The starting design was a 113-residue nanobody lying against a helical surface of a BAR domain-containing protein from Panagrolaimus sp. ES5.

Target sequence: NNVCLQLKEGGNELKKQLDATAKLGQLHRDFHRRGRRCLRNVRLFLCVEYAELCEARRVLNERRQDMDFAKHELRNAKAPEVVEMKNLVYENAQKHFESHLQKVLQLLDQFPKWRETHLKDIQSFQTIYKMYHEQMGHILTSK

Starting nanobody: DVQLVESGGGLVQPGGSLRLSCAASESLSSISLMAWYRQGPGEQRELVAVITDDGKTRYADSVKGRFTISRDNAKNMVYLLMSNLRPEDTAVYYCNRGRFRPWGQGTQVTVSS

The two are predicted to dock like this:
Amino acid sequence: NNVCLQLKEGGNELKKQLDATAKLGQLHRDFHRRGRRCLRNVRLFLCVEYAELCEARRVLNERRQDMDFAKHELRNAKAPEVVEMKNLVYENAQKHFESHLQKVLQLLDQFPKWRETHLKDIQSFQTIYKMYHEQMGHILTSK
Amino acid sequence: DVQLVESGGGLVQPGGSLRLSCAASESLSSISLMAWYRQGPGEQRELVAVITDDGKTRYADSVKGRFTISRDNAKNMVYLLMSNLRPEDTAVYYCNRGRFRPWGQGTQVTVSS
Repeated sequence: NNVCLQLKEGGNELKKQLDATAKLGQLHRDFHRRGRRCLRNVRLFLCVEYAELCEARRVLNERRQDMDFAKHELRNAKAPEVVEMKNLVYENAQKHFESHLQKVLQLLDQFPKWRETHLKDIQSFQTIYKMYHEQMGHILTSK
Repeated sequence: DVQLVESGGGLVQPGGSLRLSCAASESLSSISLMAWYRQGPGEQRELVAVITDDGKTRYADSVKGRFTISRDNAKNMVYLLMSNLRPEDTAVYYCNRGRFRPWGQGTQVTVSS
């Protein structure tokens, strides 16, 4: 009779520990899912908008090199007909550089909006993270 | 990037004619300037003719009146029609869209009797 009660009490305590572990596992999976969802705009920026900006800047640098080379060629030209031809090449390179510069500037104009949405994502994540730790504490201290 | 491939070169007698072709891998309508260059033996590459997307053309004095640059946006082709060819026109001819690089293989034109 006393041995039966001791075995029941040991089994109940083990069951409580297994229950808590399972709840912690579910809580962690839920936190991970919710955390990914609430940081969506930061993730999209890193994967999409930042990559687009880097590519646009890379292309802008190539157009700058085209323009610089064409300008150098024009400076070294002496015959009027050669000057005319090389000026057309330079004007074309300059136009393309300016076009891509405007694209980069337009992307940079989005930064205040991106910053605001990223701050909101981070604030939401901080709230979820706080709740996750509070719930962990509750699970570990409840009986 | 647009790939440009030159063709149409060959051996021709003085006074003869050739038409060089430059095939673009993408729509030519997005390309605002096309140019032909040439490089003779031991020479630096020199600009020969330019055409803009609005049809403006300019030529080096040495070829003016003999060479005609044109573009066919529907076929994505730029042409250089060379008439009354002279031995000094012997060179490798390249097309380019006004960029520092790259350069294609070019097409050899040889004017010899």

All structures and effects on binding described here were computed predictions, not measurements. Numbering runs sequentially along each chain, without an antibody scheme.

At the centre of the interface, the binder's Leu33, Leu47, Val50 and Lys56 covered a hydrophobic patch formed by target Met85, Leu88 and Val89. Ser32 in CDR1 hydrogen-bonded to target Asn92 and His96, and Arg58 in CDR2 paired with target Glu84. From CDR3, Arg99 formed a salt bridge with target Asp66, while Phe100 rested against target Phe69.

## Candidate 1: L33I, K56S, R101G

Binder Leu33 touched target Leu88, Val89 and Asn92, Lys56 lay against that same leucine, and Arg101 had no steady partner. The model predicted impaired binding for the three edits.

Ile33 no longer reached target Leu88, and the hydrogen bond to target His96 and salt bridge to Glu84 disappeared. The branching of isoleucine may have disturbed the fit, though no edit was isolated.

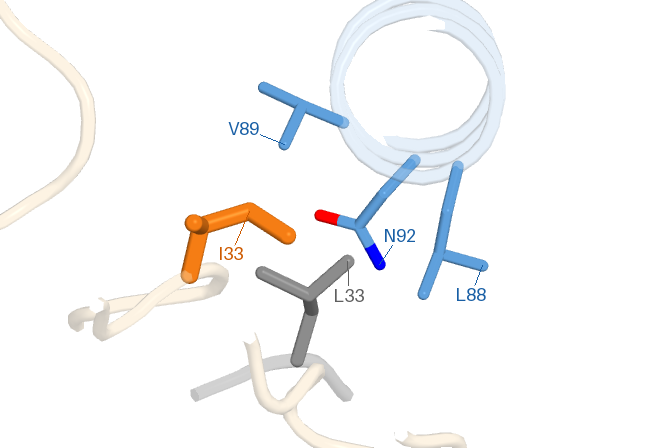
L33I beside target Leu88, Val89 and Asn92, with the old side chain gray, the new one orange and target residues blue. The close-ups each come from a single predicted structure, whose polar contacts are dashed; the description keeps to bonds found in a majority of the models.

## Candidate 2: V50F, Y59N, F100R

Binder Val50 sat on target Met85 and Leu88, Tyr59 grazed target Glu81 and Met85, and Phe100 met target Phe69 and Asp66. Together, these edits were a severe setback for predicted binding.

The variant could not be placed reliably on the target. Crowding by Phe50 is plausible, but there were no dependable contacts to check.

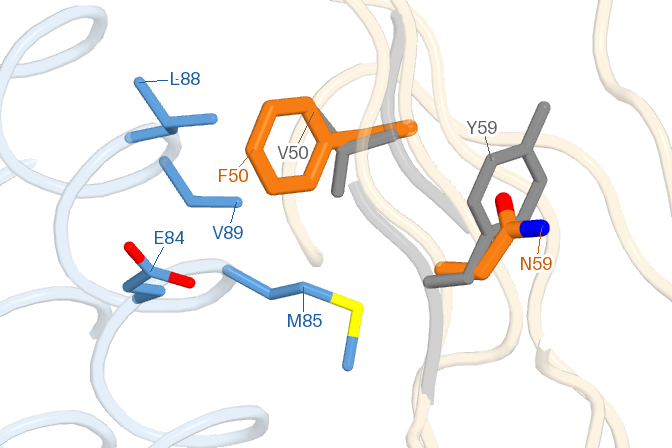
V50F and Y59N laid onto the earlier pose, near target Glu84, Met85, Leu88 and Val89.

## Candidate 3: S32G, V50T, F100G

These edits removed the side chains facing target Asn92, His96 and Phe69, and put a hydroxyl where binder Val50 met the hydrophobic patch. Predicted affinity fell sharply.

No convincing binding mode emerged. Two new glycines may have loosened the loops while also giving up contacts.

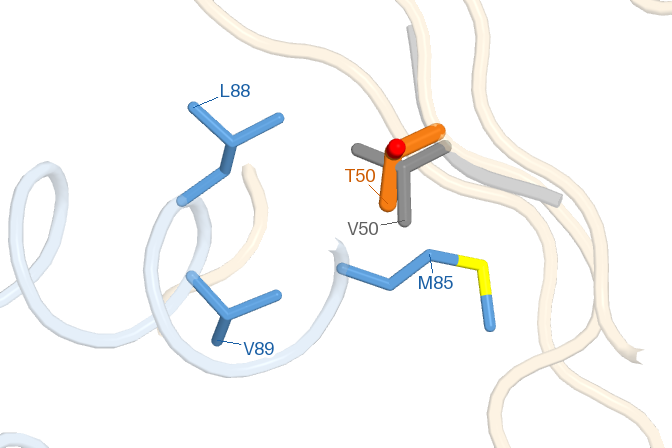
V50T with target Met85, Leu88 and Val89.

## Candidate 4: V50I, Y59F, F100E

Binder Val50 grew slightly over the hydrophobic patch, the peripheral Tyr59 lost its hydroxyl, and Phe100, whose backbone bonded to target Asp66, became acidic. In modelled binding, the advantage went to the current lead, still the starting design.

Ile50 added contact with target Val89, but Glu100 lost the backbone bond. A carboxylate probably suited the neighbourhood of target Asp66 poorly.

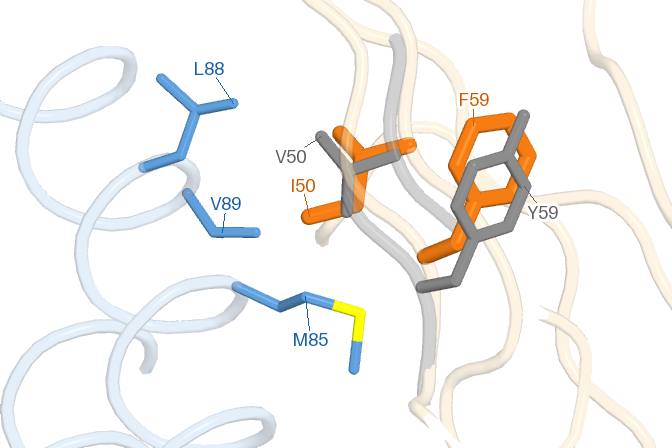
V50I and Y59F with target Met85, Leu88 and Val89.

## Candidate 5: S32N, L33G, F100R

Binder Ser32 and Leu33 both engaged target Asn92, and Phe100 leaned on target Phe69. The computed effect of replacing all three was detrimental.

The nanobody shifted, with Asn32 bonding to target Asp66 and Gly33 only skimming target Asn92. Arg100 touched target Phe69 but formed no salt bridge. Removing the side chain at position 33 may have helped unseat CDR1.

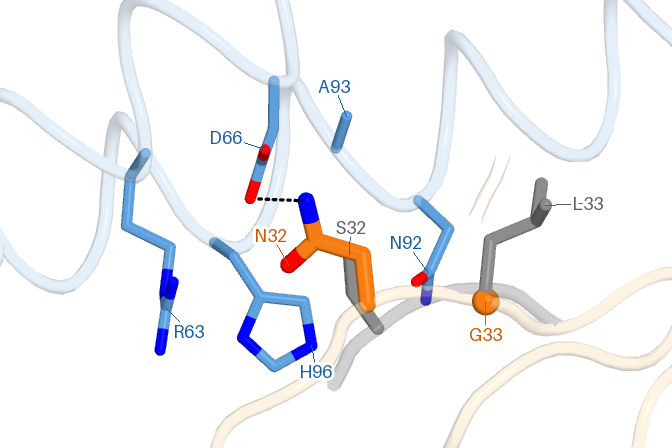
S32N and L33G near target Asp66, Asn92 and His96, with the old binder laid onto the new pose.

## Candidate 6: F100R

Here only binder Phe100 changed, with its ring against target Phe69 and its backbone bonded to target Asp66. Following the edit, the complex was predicted to be more stable, and this variant became the current lead.

Arg100 kept both contacts, added salt bridges to target Glu62 and Asp66, and hydrogen-bonded to target Gln65 and the Glu62 backbone. Binder Arg101 also paired with Glu62, although Arg99 lost its bridge to Asp66. Arginine apparently retained the packing while complementing an acidic patch. The losses in candidates 2 and 5 therefore depended on the accompanying edits.

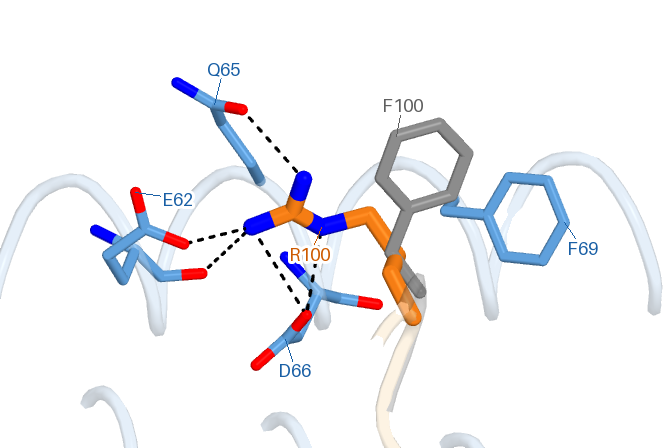
F100R with target Glu62, Gln65, Asp66 and Phe69.

## Candidate 7: G98A

Binder Gly98 made only glancing contact with target Val89. The model's output for alanine was impaired binding.

Ala98 sat more closely against Val89, so the contacts did not explain the loss. CDR3 may need a backbone conformation that glycine adopts more easily.

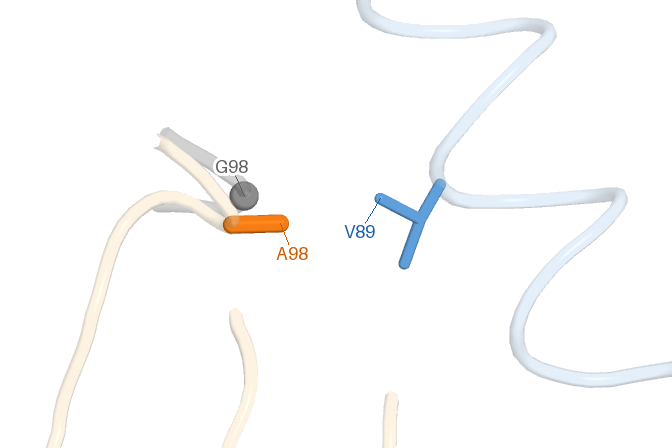
G98A beside target Val89.

## Candidate 8: S30R, S32P, R99E

Binder Ser30 had no regular partner, Ser32 bonded to target Asn92 and His96, and Arg99 lay against target Arg63 and Asp66. The combination was a large setback for predicted binding.

The pose moved, and Glu99 paired with target Lys86 while approaching the like-charged Glu73. Binder Leu33 lost target Leu88 and Asn92, and Arg30 found no steady contact. The charge reversal may have drawn CDR3 out of place.

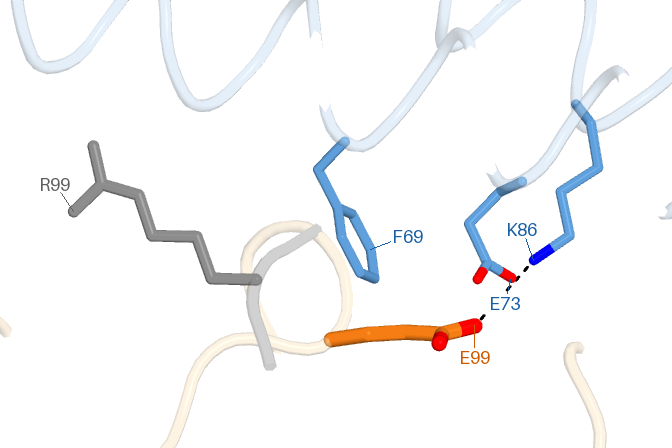
R99E near target Phe69, Glu73 and Lys86, with the old binder laid onto the new pose.

## Candidate 9: T52D, Y59G, G98S

Binder Thr52 rested on target Leu88, while Tyr59 and Gly98 only brushed the surface. Predicted affinity dropped steeply.

The model found no trustworthy pose. A charge beside leucine, lost structural support from tyrosine or a less pliable CDR3 could each have contributed.

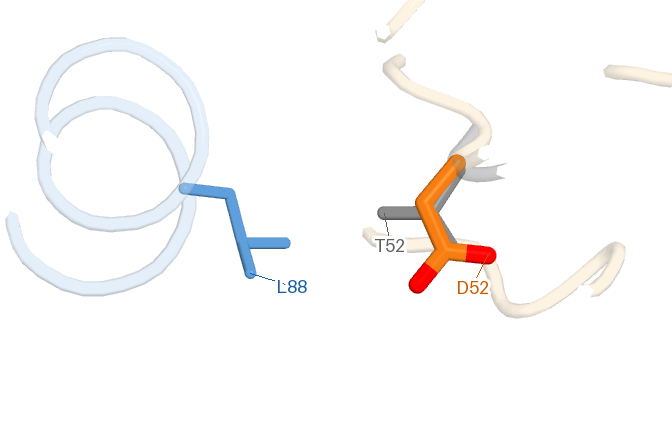
T52D laid onto the earlier pose, beside target Leu88.

## Candidate 10: S32T, R99E, R101N

Binder Ser32 linked target Asn92 and His96, Arg99 touched target Arg63 and Asp66, and Arg101 paired with target Glu62. The predicted binding advantage stayed with the current lead.

Thr32 kept only the Asn92 bond, and Asn101 lost the salt bridge. Glu99 paired with target Arg63 but sat beside the acidic Asp66. One new ion pair probably could not compensate for making CDR3 so much less positive.

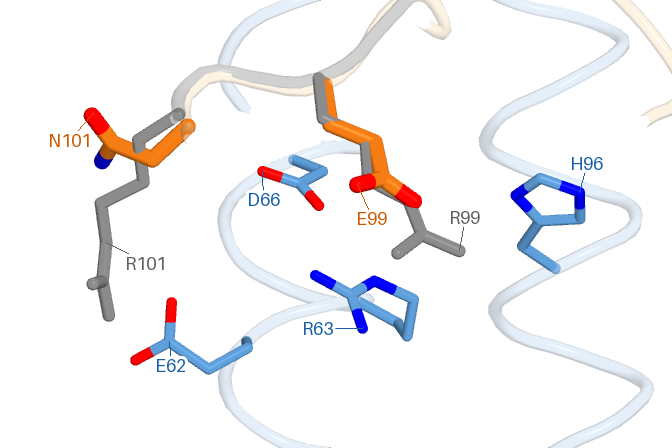
R99E and R101N with target Glu62, Arg63, Asp66 and His96.

## Candidate 11: L33A, R58N, G98L

Binder Leu33 covered target Leu88, Val89 and Asn92, Arg58 bridged to target Glu84, and Gly98 lay near target Val89. The effect on modelled binding was unfavorable.

In a shifted pose, Ala33 and Leu98 both touched Val89, Asn58 met target Met85, and binder Ser32 traded its two hydrogen bonds for a backbone bond. Replacing Gly98 had already been costly alone and may have mattered again.

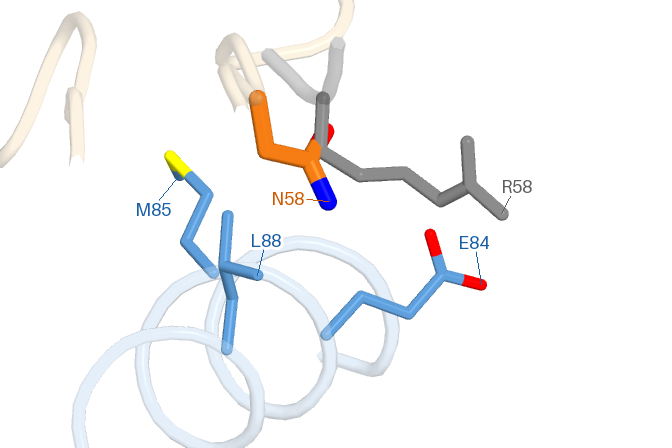
R58N with target Glu84, Met85 and Leu88.

## Candidate 12: S32P, L33N, K56R

Binder Ser32 bonded to target Asn92 and His96, while Leu33 and Lys56 shared the hydrophobic patch. With these edits the computed complex was more stable, and all three joined F100R in the current lead.

The nanobody settled differently. Pro32 lay against target Arg63 and His96, and Asn33 bonded to the backbone of target Val89. Arg56 kept target Leu88 and gained a salt bridge to Glu91, despite the nearby target Lys95. All three hydrogen-bonded to target Asn92, proline through its backbone. In CDR3, Arg97 and Arg99 now made the salt bridges to the acidic patch, leaving Arg100 against target Phe69. The network around Asn92 probably helped, but the credit belongs to the set.

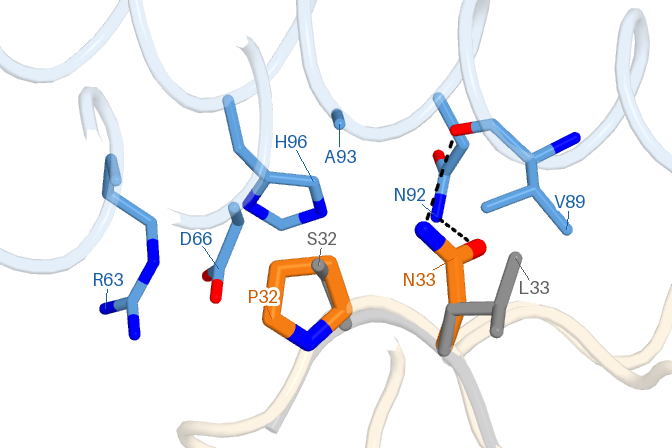
L33N and S32P near target Arg63, Val89, Asn92 and His96, with the old binder laid onto the new pose.

## Candidate 13: Y59H

Binder Tyr59 just grazed target Met85. The model returned essentially unaltered binding, and the edit was not kept.

His59 made the same marginal contact, suggesting that this position contributed little directly.

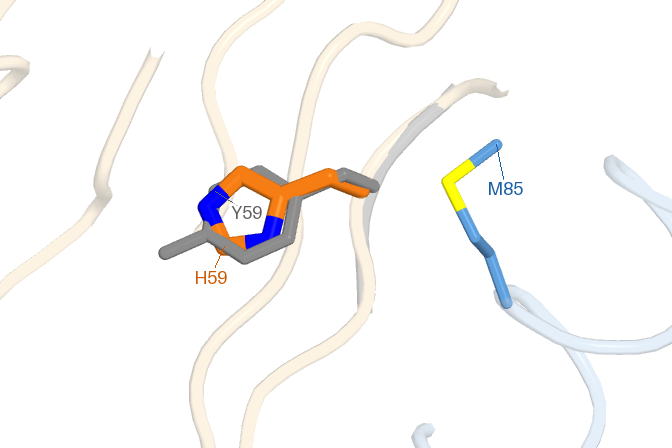
Y59H beside target Met85.

## Candidate 14: D53Y, R56K, G98W

Binder Asp53 bonded to target Asn92 and His96, Arg56 engaged target Leu88, Glu91 and Asn92, and Gly98 now skimmed target Asp66 and Phe69. These edits were a major setback for predicted binding.

No reliable pose remained. Two bulky aromatics may have been hard to accommodate, particularly with two partners of target Asn92 replaced.

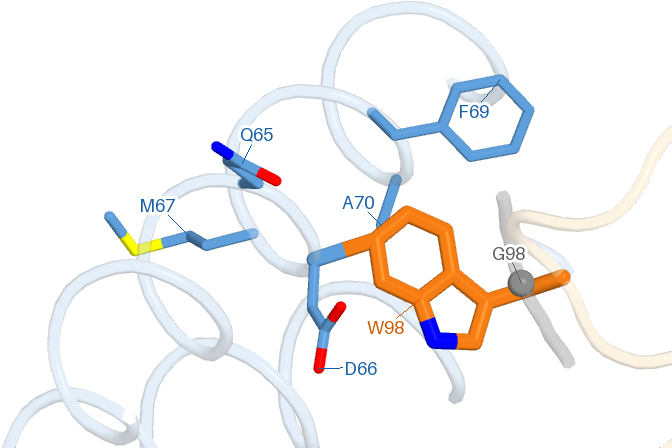
G98W with target Gln65, Asp66, Met67, Phe69 and Ala70.

## Candidate 15: R58E

In the current lead, binder Arg58 lay across target Met85 and Leu88 without its original salt bridge. Predicted affinity stayed about the same with glutamate, and arginine was retained.

Glu58 preserved both contacts despite approaching target Glu84. Charge evidently mattered little here in this pose.

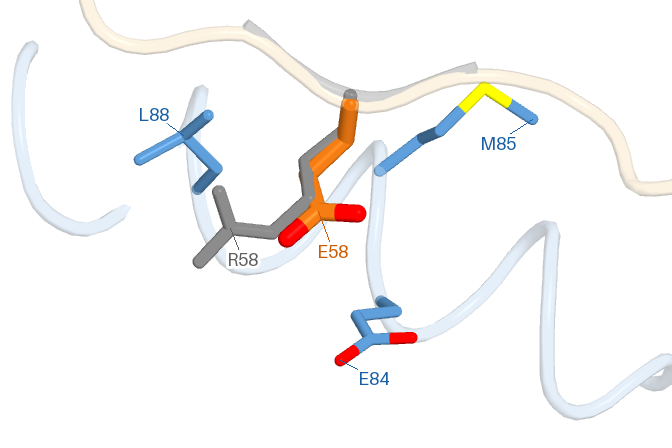
R58E with target Glu84, Met85 and Leu88.

## Candidate 16: S30T, R58G, Y59F

Binder Ser30 bonded through its backbone to target Arg63, Arg58 covered target Met85 and Leu88, and Tyr59 brushed Met85. Modelled binding was roughly a tie, so the current lead stood.

Thr30 kept the backbone bond, while Gly58 gave up most of the packing. The side chain at position 58 appeared dispensable.

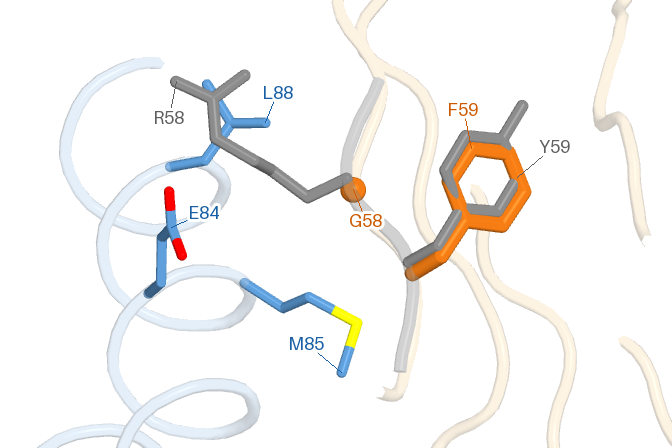
R58G and Y59F with target Glu84, Met85 and Leu88.

## Candidate 17: R58G, G98S, R99E

Binder Arg58 lay on the hydrophobic patch, Gly98 grazed target Asp66 and Phe69, and Arg99 held target Glu62, Gln65 and Asp66. The predicted effect on binding was detrimental.

Glu99 left those partners for target Lys86, near Glu73. Binder Arg97 lost its bridge to target Asp66, though Arg100 gained one. Since R58G had been tolerated in candidate 16, the CDR3 edits were the likelier cause.

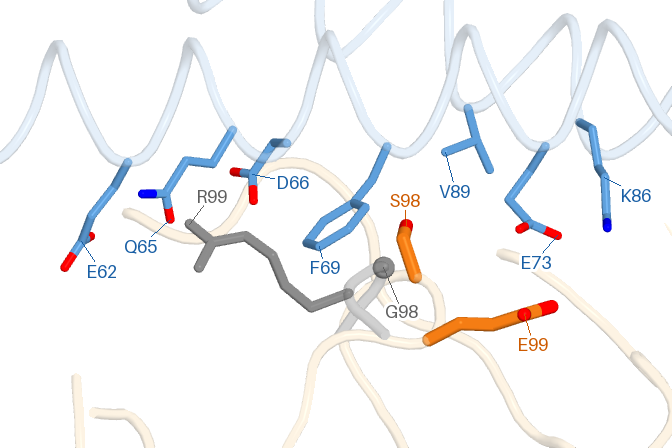
R99E and G98S with target Glu62, Asp66, Glu73, Lys86 and Val89.

## The resulting design

The best design overall was candidate 12, carrying S32P, L33N, K56R and F100R. It was predicted to bind far better than the start, with moderate confidence in its modelled interface.

Final nanobody: DVQLVESGGGLVQPGGSLRLSCAASESLSSIPNMAWYRQGPGEQRELVAVITDDGRTRYADSVKGRFTISRDNAKNMVYLLMSNLRPEDTAVYYCNRGRRRPWGQGTQVTVSS

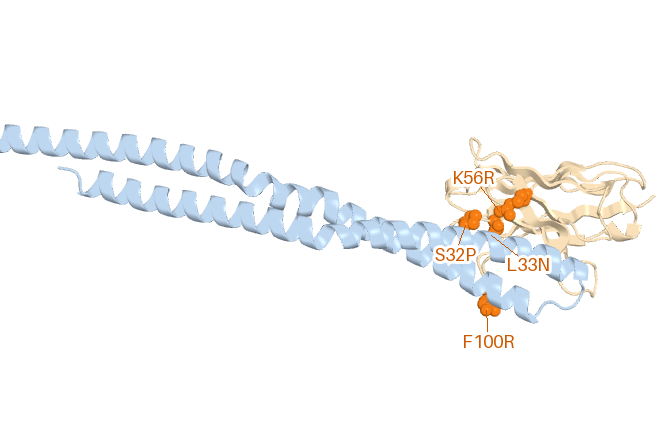
The whole final complex, with the target pale blue, the binder pale orange and side chains that differ from the start as orange spheres.

The predictions favored an arginine-rich CDR3 facing target Glu62 and Asp66. Arginine at binder position 100 was the only edit to help in isolation, although Arg97 and Arg99 carried the salt bridges in the final pose. Target Met85, Leu88 and Val89 were best covered by the binder's uncharged Leu47, Val50 and Thr52. Around target Asn92 and His96, the favored arrangement was a hydrogen-bond network from binder Asn33, Asp53, Arg56 and the Pro32 backbone, flanked by salt bridges from Arg56 to target Glu91 and Asp54 to target Lys95.

Binder positions 58 and 59 tolerated change in the final pose. The predictions argued against replacing Gly98, even with alanine. On the weaker evidence of combined edits, they also disfavored acids at binder positions 52, 99 and 100, substitutions at Val50, and cutting position 33 down to alanine or glycine.